# Fitting a helical minibinder to pds5

A phenylalanine sits on a helix in the middle of our site, with hydrophobic side chains nearby and a glutamate next door. It belongs to the target, sister chromatid cohesion protein pds5 from the cork oak, Quercus suber.

Target sequence: MTSFDKELEKQLKETGNRLLNPPSSIDDLFILLDEIKNLLTYVEQAPSKLMRDALLPLVKALITNKLLRNAEMDMKISVVSCITEITRITAPDTPYKDEQMKEIFQLIVAAFETLSNLATHSYTKVVSILDTVTKVKLP

Starting binder: MELLELVKEAGESILKWYRYYIKEDDDDDDDEDDEILGKYERLLDKFAERVARKREKRRKRRRR

Co-folded model of the target and the binder:
Amino acid sequence: MTSFDKELEKQLKETGNRLLNPPSSIDDLFILLDEIKNLLTYVEQAPSKLMRDALLPLVKALITNKLLRNAEMDMKISVVSCITEITRITAPDTPYKDEQMKEIFQLIVAAFETLSNLATHSYTKVVSILDTVTKVKLP
Amino acid sequence: MELLELVKEAGESILKWYRYYIKEDDDDDDDEDDEILGKYERLLDKFAERVARKREKRRKRRRR
């Protein structure tokens, strides 16, 4: 366990707890989700139990109705960007139930479809979702 | 990796995710696979067209 890993675990737990009580400002929510995505990119697939425990607040928060079912497509893309990293981190397991995984998959496909319009506002995030999907190792 | 190659790899990976996490072994979901495959193929076609248009515009700019 490195000091970097300990700080990463702390930040993931803290940001997850913040996301459970999200900021009312839409811009602050986007900023928080961007921070969370960046932190998640440092977590390798199949992490330690301590790291899995640190992720639990994020796992819970990301599938709340306020976030997952937000009507704004850019918000959906930001939320799914984080969930895609969670799926990479936990593969081949998942912390989500089958119905939640179906909803998540549908959002990934919807995000993928926005690439047909290369001028989409969230283009870079959608590209990062696709990149994450290609990196997942399944048996 | 060029965007078109990423889209192709991601589409294949998305199908693997679907089959691993979502598809039930009880067989009658073949229509869902065909719908998802159709969306993937349409997206690839749109991206191939856009890439071809960008290459054609770049070639025209270099010609005199």

That phenylalanine is Phe112, and the binder lays two helices across the surface around it. The binder has 64 residues, so any higher number here belongs to the target. However plausible they look, all the structures and binding effects are computed predictions, never measurements. We compare each mutant with the current lead, beginning with the starting binder.

## p.Tyr21Phe and p.Phe47Val

Binder Tyr21 touches target Thr87, Pro92, Thr94, Met101 and Leu138 and hydrogen-bonds to the Asp93 backbone, while Phe47 rests on Leu115 and Ser116. Is the binder predicted to bind better with these swaps?

Yes, better, and this mutant becomes the current lead. Phe21 loses the hydrogen bond but keeps most neighbours and adds Ala91; Val47 meets Phe112 and Glu113. Shedding a hydroxyl or trimming a bulky ring may improve the fit, but we cannot separate the two.

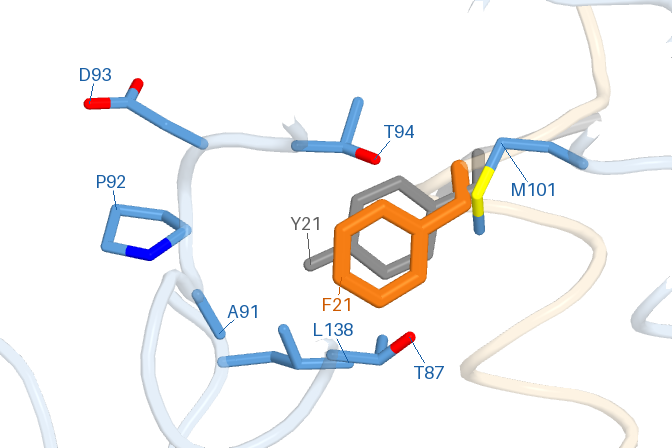
The p.Tyr21Phe swap, with the old side chain gray, the new one orange, and target residues including Thr87, Asp93 and Met101 blue. Throughout, dashed lines are the polar contacts of just the one model drawn; the text follows the consensus of the predictions, so the two can differ.

## p.Val7Phe and p.Phe21Tyr

Binder Val7 touches target Phe112, and Phe21 sits among Thr87, Ala91, Thr94, Met101 and Leu138. Can you tell me how predicted binding shifts, if at all?

It shifts downward. Phe7 reaches Phe112, Leu115 and Leu130, and Tyr21 recovers its bond to Asp93, but binder Tyr20 loses a hydrogen bond to the Pro92 backbone. Local gains may be costing fit elsewhere.

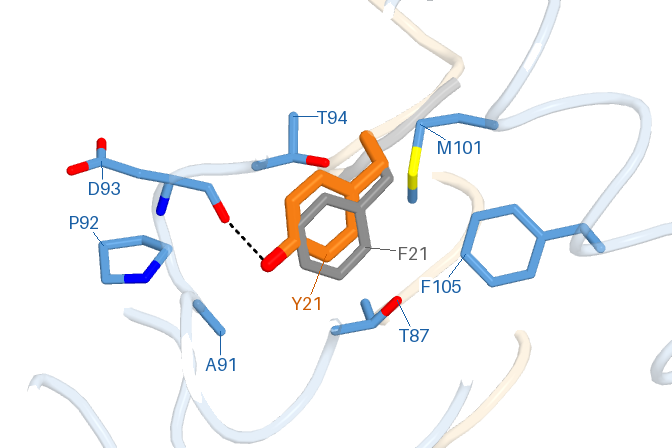
The p.Phe21Tyr swap beside target Pro92, Asp93 and Phe105.

## p.Leu43Gln

Leu43, on the binder's second helix, lies against target Glu113. Does glutamine strengthen the modelled hold?

Yes, greatly, and we carry this mutant forward as the current lead. Gln43 hydrogen-bonds to Glu113 and touches Val109, while binder Ala10 and Ile14 pick up Phe112 and Val133, respectively. An amide probably suits this spot because it offers the carboxylate a hydrogen-bond donor, which leucine lacks.

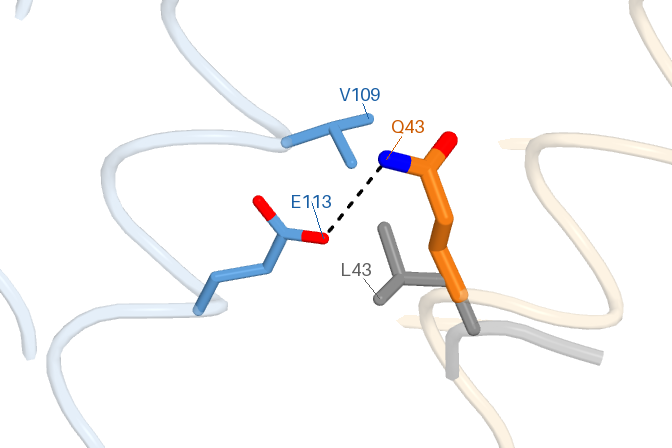
The p.Leu43Gln swap with target Val109 and Glu113.

## p.Tyr20His and p.Gln43Met

Binder Tyr20 covers target loop residues Pro92, Leu138 and Pro139, and Gln43 bonds to Glu113. Should we expect better binding from this pair?

No, the prediction is worse. His20 keeps those neighbours and bonds to the Pro92 backbone; Met43 touches Val109 and Glu113 without a hydrogen bond. Losing the amide is a plausible cause, though histidine may contribute.

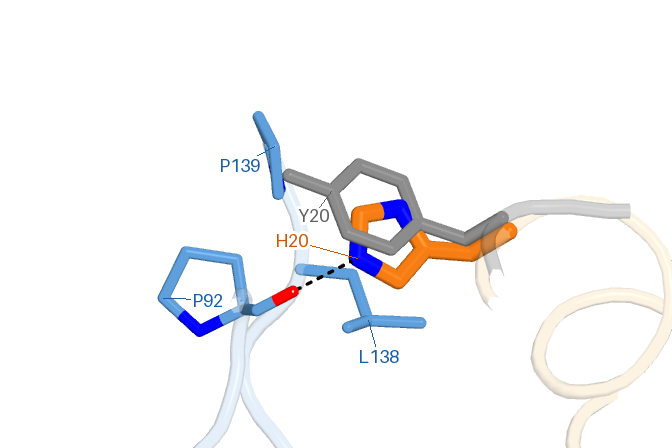
The p.Tyr20His swap against target Pro92, Leu138 and Pro139.

## p.Tyr20Ile

Now binder Tyr20 changes alone, taking its ring away from Pro92, Leu138 and Pro139. How does computed binding shift, if at all?

It hardly shifts, and the current lead stays. Ile20 retains Pro92 and Leu138, which suggests that a smaller hydrophobic group can do much of the ring's work.

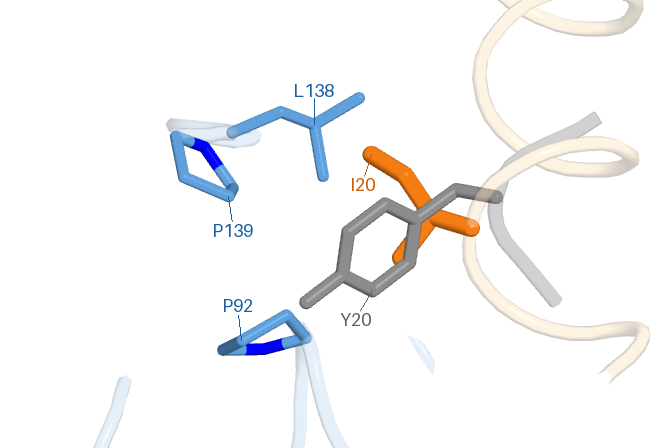
The p.Tyr20Ile swap with target Pro92, Leu138 and Pro139.

## p.Val51Phe

Val51, on the binder's second helix, has no lasting contact with the target. Does phenylalanine strengthen the predicted grip?

No, it gets much weaker. Phe51 only grazes Leu115, and binder Leu3 gains Val127. These contacts do not explain so large a loss.

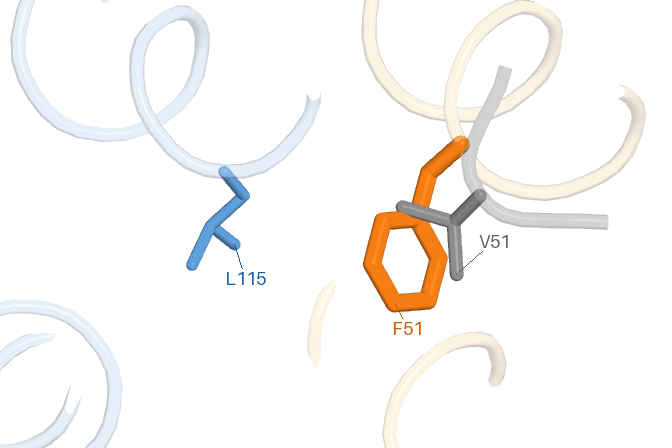
The p.Val51Phe swap near target Leu115.

## p.Leu3Gly, p.Phe21Tyr and p.Asp33Glu

Binder Leu3 rests on target Tyr123, Phe21 sits by Thr87, Met101 and Phe105, and Asp33 brushes Lys102. Does this mutant bind better in the model?

No, far worse. Gly3 and Glu33 make no stable target contact, Tyr21 bonds to the Asp93 backbone, and the binder shifts position. Glycine may remove an anchor and loosen the first helix, but any of the swaps could contribute.

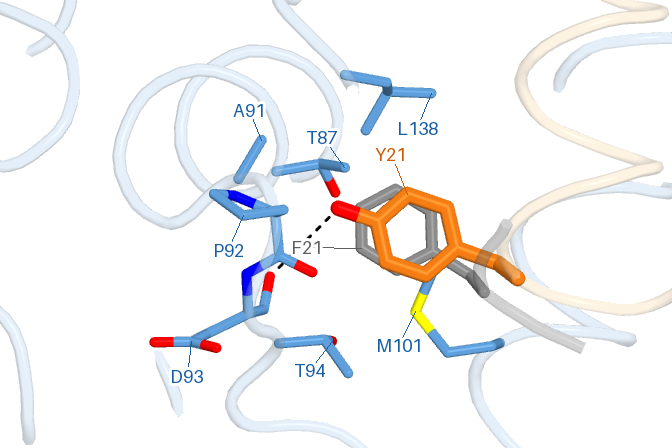
The p.Phe21Tyr swap among target Thr87, Asp93 and Met101.

## p.Leu44Lys

Leu44, on the binder's second helix, leans on target Phe112. Which way, if any, does lysine move predicted binding?

Sharply downward. The binder can no longer be placed reliably, so its new contacts are unknown. Putting a charge where leucine covered an aromatic ring is probably costly.

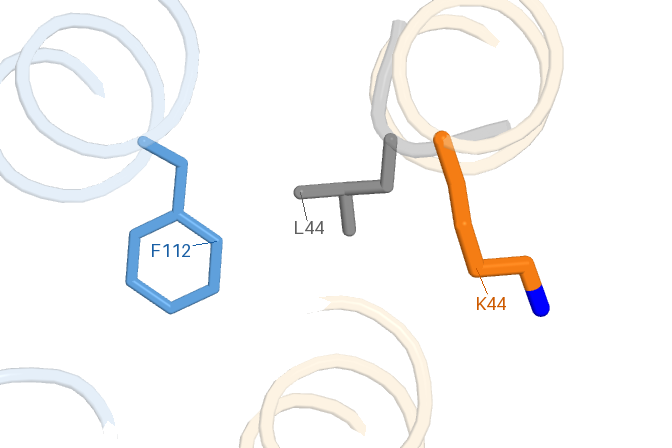
The p.Leu44Lys mutant laid onto the earlier design's pose, beside target Phe112.

## p.Lys54Val

Binder Lys54 touches target Ser116 and Leu118 and hydrogen-bonds to the Ser116 backbone. Is valine expected to strengthen the hold?

No, it stays roughly where it was, and we keep lysine. Val54 retains only Leu118. The lost bond may be worth little, perhaps because water competes for it at the interface's edge.

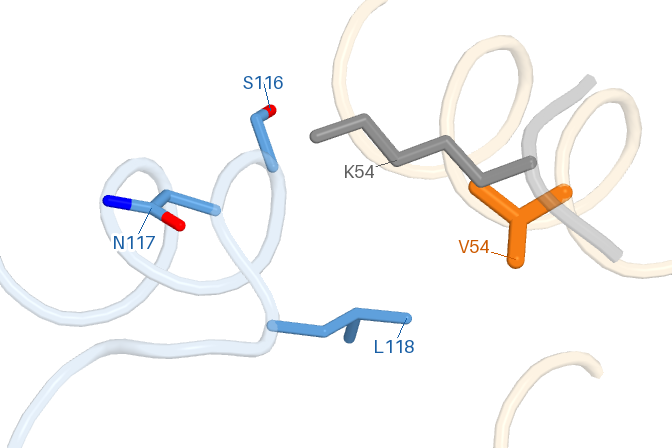
The p.Lys54Val swap by target Ser116, Asn117 and Leu118.

## p.Phe21Pro

Back on the first helix, binder Phe21 contacts Thr87, Ala91, Thr94, Met101 and Phe105. Does proline give better predicted binding?

No, far worse, and no dependable arrangement emerges. Proline lacks both the aromatic ring and the backbone hydrogen that a helix uses, so it likely harms packing and helix together.

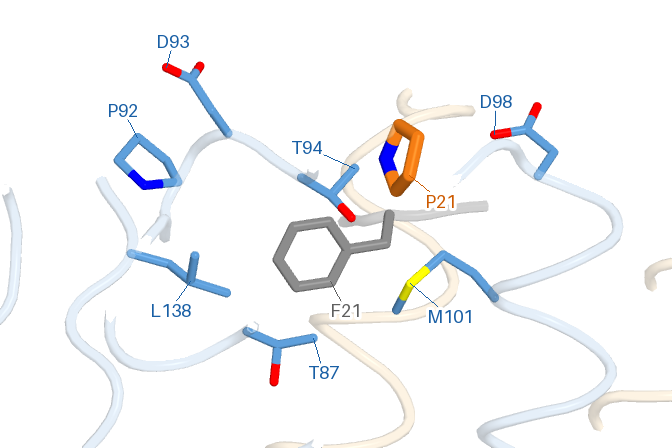
The p.Phe21Pro swap amid target Thr87, Thr94 and Met101.

## p.Ile14Ser and p.Asp25Arg

Binder Ile14 nestles against Ile108, Phe112 and Val133, while Asp25 lies near the like charge of target Asp98. Can you say how modelled binding shifts?

It falls steeply. Ser14 only skims Phe105, Phe112 and Val133, and Arg25 scarcely reaches Thr94. Lost hydrophobic packing may outweigh any relief from repulsion, although neither swap is tested alone.

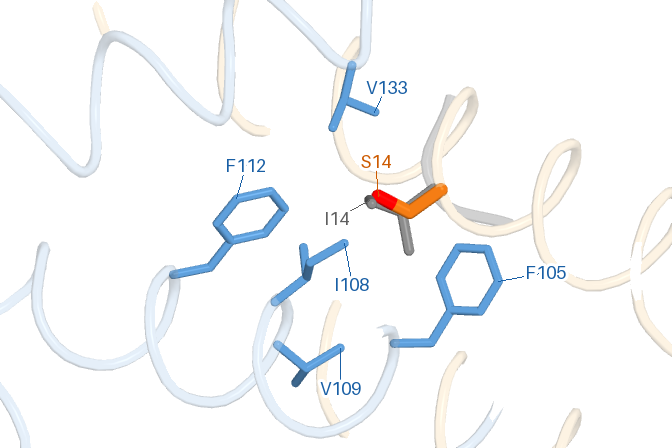
The p.Ile14Ser swap facing target Phe105, Ile108, Phe112 and Val133.

## p.Leu6Thr and p.Val47His

Binder Leu6 meets target Leu130, and Val47 meets Phe112 and Glu113. Do these swaps strengthen the computed hold?

No, it becomes far weaker, and the binder's placement is uncertain. Both swaps bring polar groups to hydrophobic contacts, so either or both could be responsible.

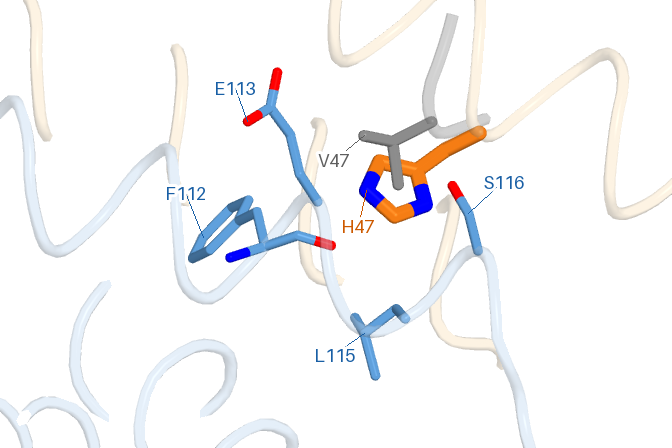
The p.Val47His swap, with the mutant laid onto the earlier design's pose, near target Phe112 and Glu113.

## p.Lys16Ser

Lys16, on the binder's first helix, lies along target Leu138. Is binding predicted to be better with serine?

No, about the same, so the current lead stands. Ser16 hardly reaches Leu138, and binder Phe21 loses Phe105. The long lysine side chain apparently adds little.

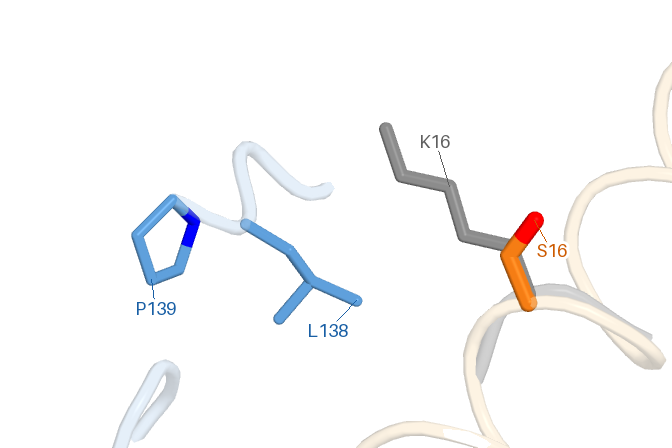
The p.Lys16Ser swap beside target Leu138 and Pro139.

## p.Tyr20Arg, p.Tyr40Lys and p.Arg58His

Binder Tyr20 covers Pro92, Leu138 and Pro139, Tyr40 touches Val109, and Arg58 has no regular target partner. What happens to predicted binding?

It drops a long way. Arg20 keeps only Leu138, Lys40 brushes Gln106 and Val109, and His58 stays clear. Trading two rings for charged chains plausibly costs packing, but we cannot divide the blame.

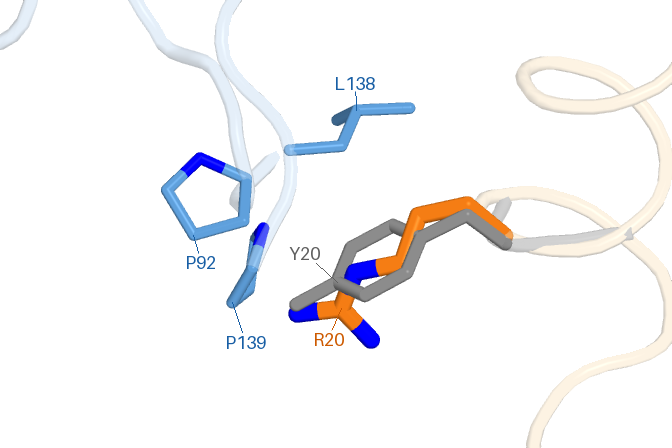
The p.Tyr20Arg swap with target Pro92, Leu138 and Pro139.

## p.Val47Met

Binder Val47 sits against target Phe112 and Glu113. Does methionine, also hydrophobic, tighten the modelled grip?

No, it weakens greatly, leaving no trustworthy picture of the complex. Space may be limited here, a reading consistent with the mutants that exchange phenylalanine or histidine at this position.

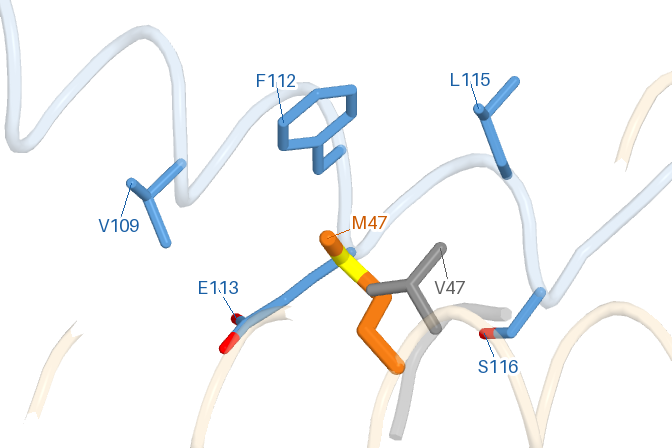
The p.Val47Met swap near target Phe112, Glu113 and Leu115.

## p.Ala10Asp

Ala10, on the binder's first helix, tucks against target Phe112 and Leu130. Should aspartate bind better there?

No, the prediction is far worse, with no reliable placement. A carboxylate would presumably have to shed its water between hydrophobic neighbours that offer nothing in return.

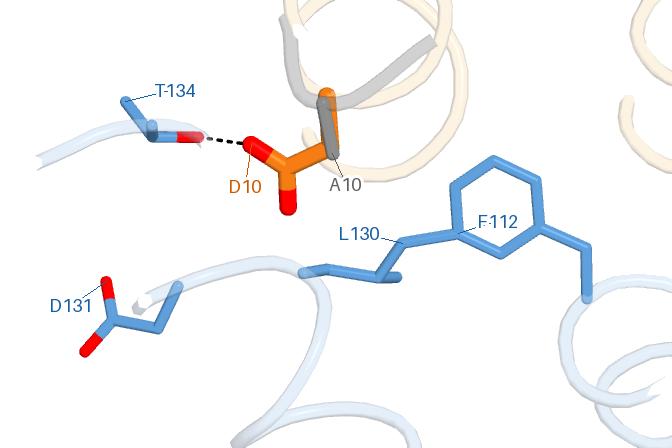
The p.Ala10Asp swap by target Phe112, Leu130 and Asp131.

## p.Ala10Glu

Take the same binder alanine, against Phe112 and Leu130, and try the longer glutamate. How does computed binding shift against the current lead?

Far downward, and the complex is again uncertain. Extra reach does not seem to rescue the charge, though both acids might simply be too large.

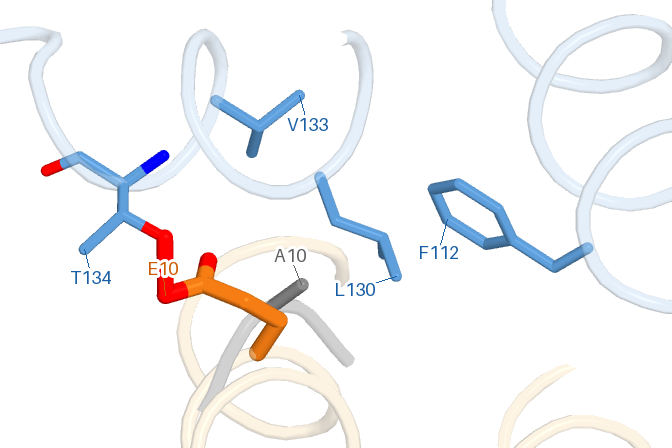
The p.Ala10Glu swap by target Phe112, Leu130 and Val133.

## p.Asp26Ser

Asp26 lies in the loop between the binder's helices, without a persistent target contact. Does serine strengthen the predicted hold?

No, it stays about level, and aspartate remains. Ser26 finds no partner either, probably because this position lies outside the interface.

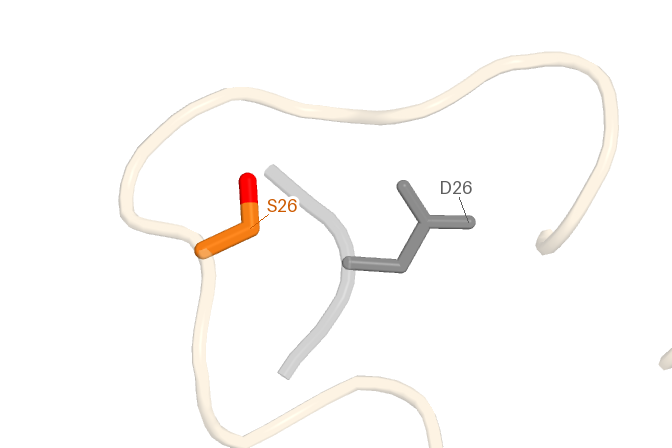
The p.Asp26Ser swap, with the old binder laid onto the new pose and no target residue close enough to draw.

## p.Lys16Val, p.Trp17Gln and p.Glu35Arg

Binder Lys16 touches Leu138; Trp17 spans Thr84, Thr87, Phe105, Val133, Val136 and Leu138; Glu35 has no settled target contact. Does this mutant bind better in the model?

Yes, better, and it becomes the current lead. Val16 grazes Leu138, Gln17 keeps Phe105 and Val136, and Arg35 remains unengaged. Binder Ser13 and Tyr20 gain hydrogen bonds to the backbones of Val133 and Pro92, respectively. Removing tryptophan's bulk may let the helix settle, but the credit belongs to the combination.

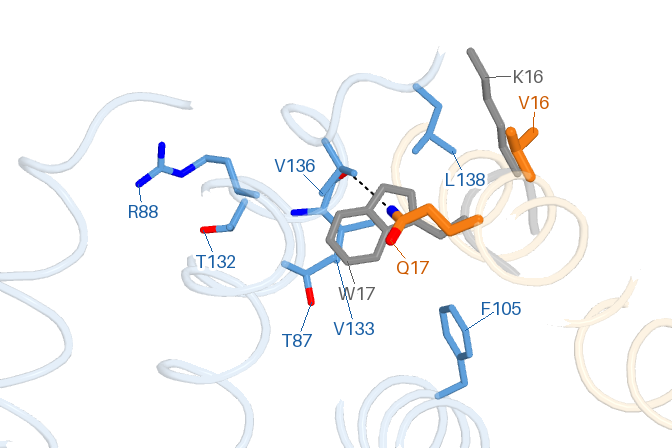
The p.Trp17Gln and p.Lys16Val swaps with target Phe105, Val133, Val136 and Leu138.

## What this target wants

That last mutant is the best overall, predicted to bind far better than the start. It carries p.Lys16Val, p.Trp17Gln, p.Tyr21Phe, p.Glu35Arg, p.Leu43Gln and p.Phe47Val.

Final binder: MELLELVKEAGESILVQYRYFIKEDDDDDDDEDDRILGKYERQLDKVAERVARKREKRRKRRRR

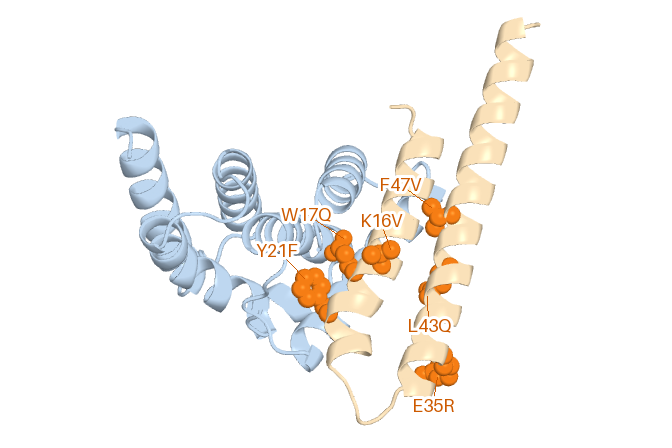
The final complex, with the target pale blue, the binder pale orange, and side chains that differ from the start as orange spheres.

The predictions favor a closely fitted hydrophobic cover for target Phe112: tiny alanine at binder position 10, aliphatic side chains at 14 and 44, and compact valine at 47. Beside it, they favor glutamine at 43 as a hydrogen-bond partner for Glu113, the clearest gain from a single swap.

Toward the target's loops, they favor phenylalanine at binder position 21 and accept glutamine at 17, though both arrive with other swaps. Tyrosine or isoleucine serves at 20, while 16, 26 and 54 tolerate the changes tried. They argue against charge at 10 or 44, proline at 21 and extra bulk at 47 or 51, and, less certainly, against stripping the packing side chains from 3, 6, 14 and 40.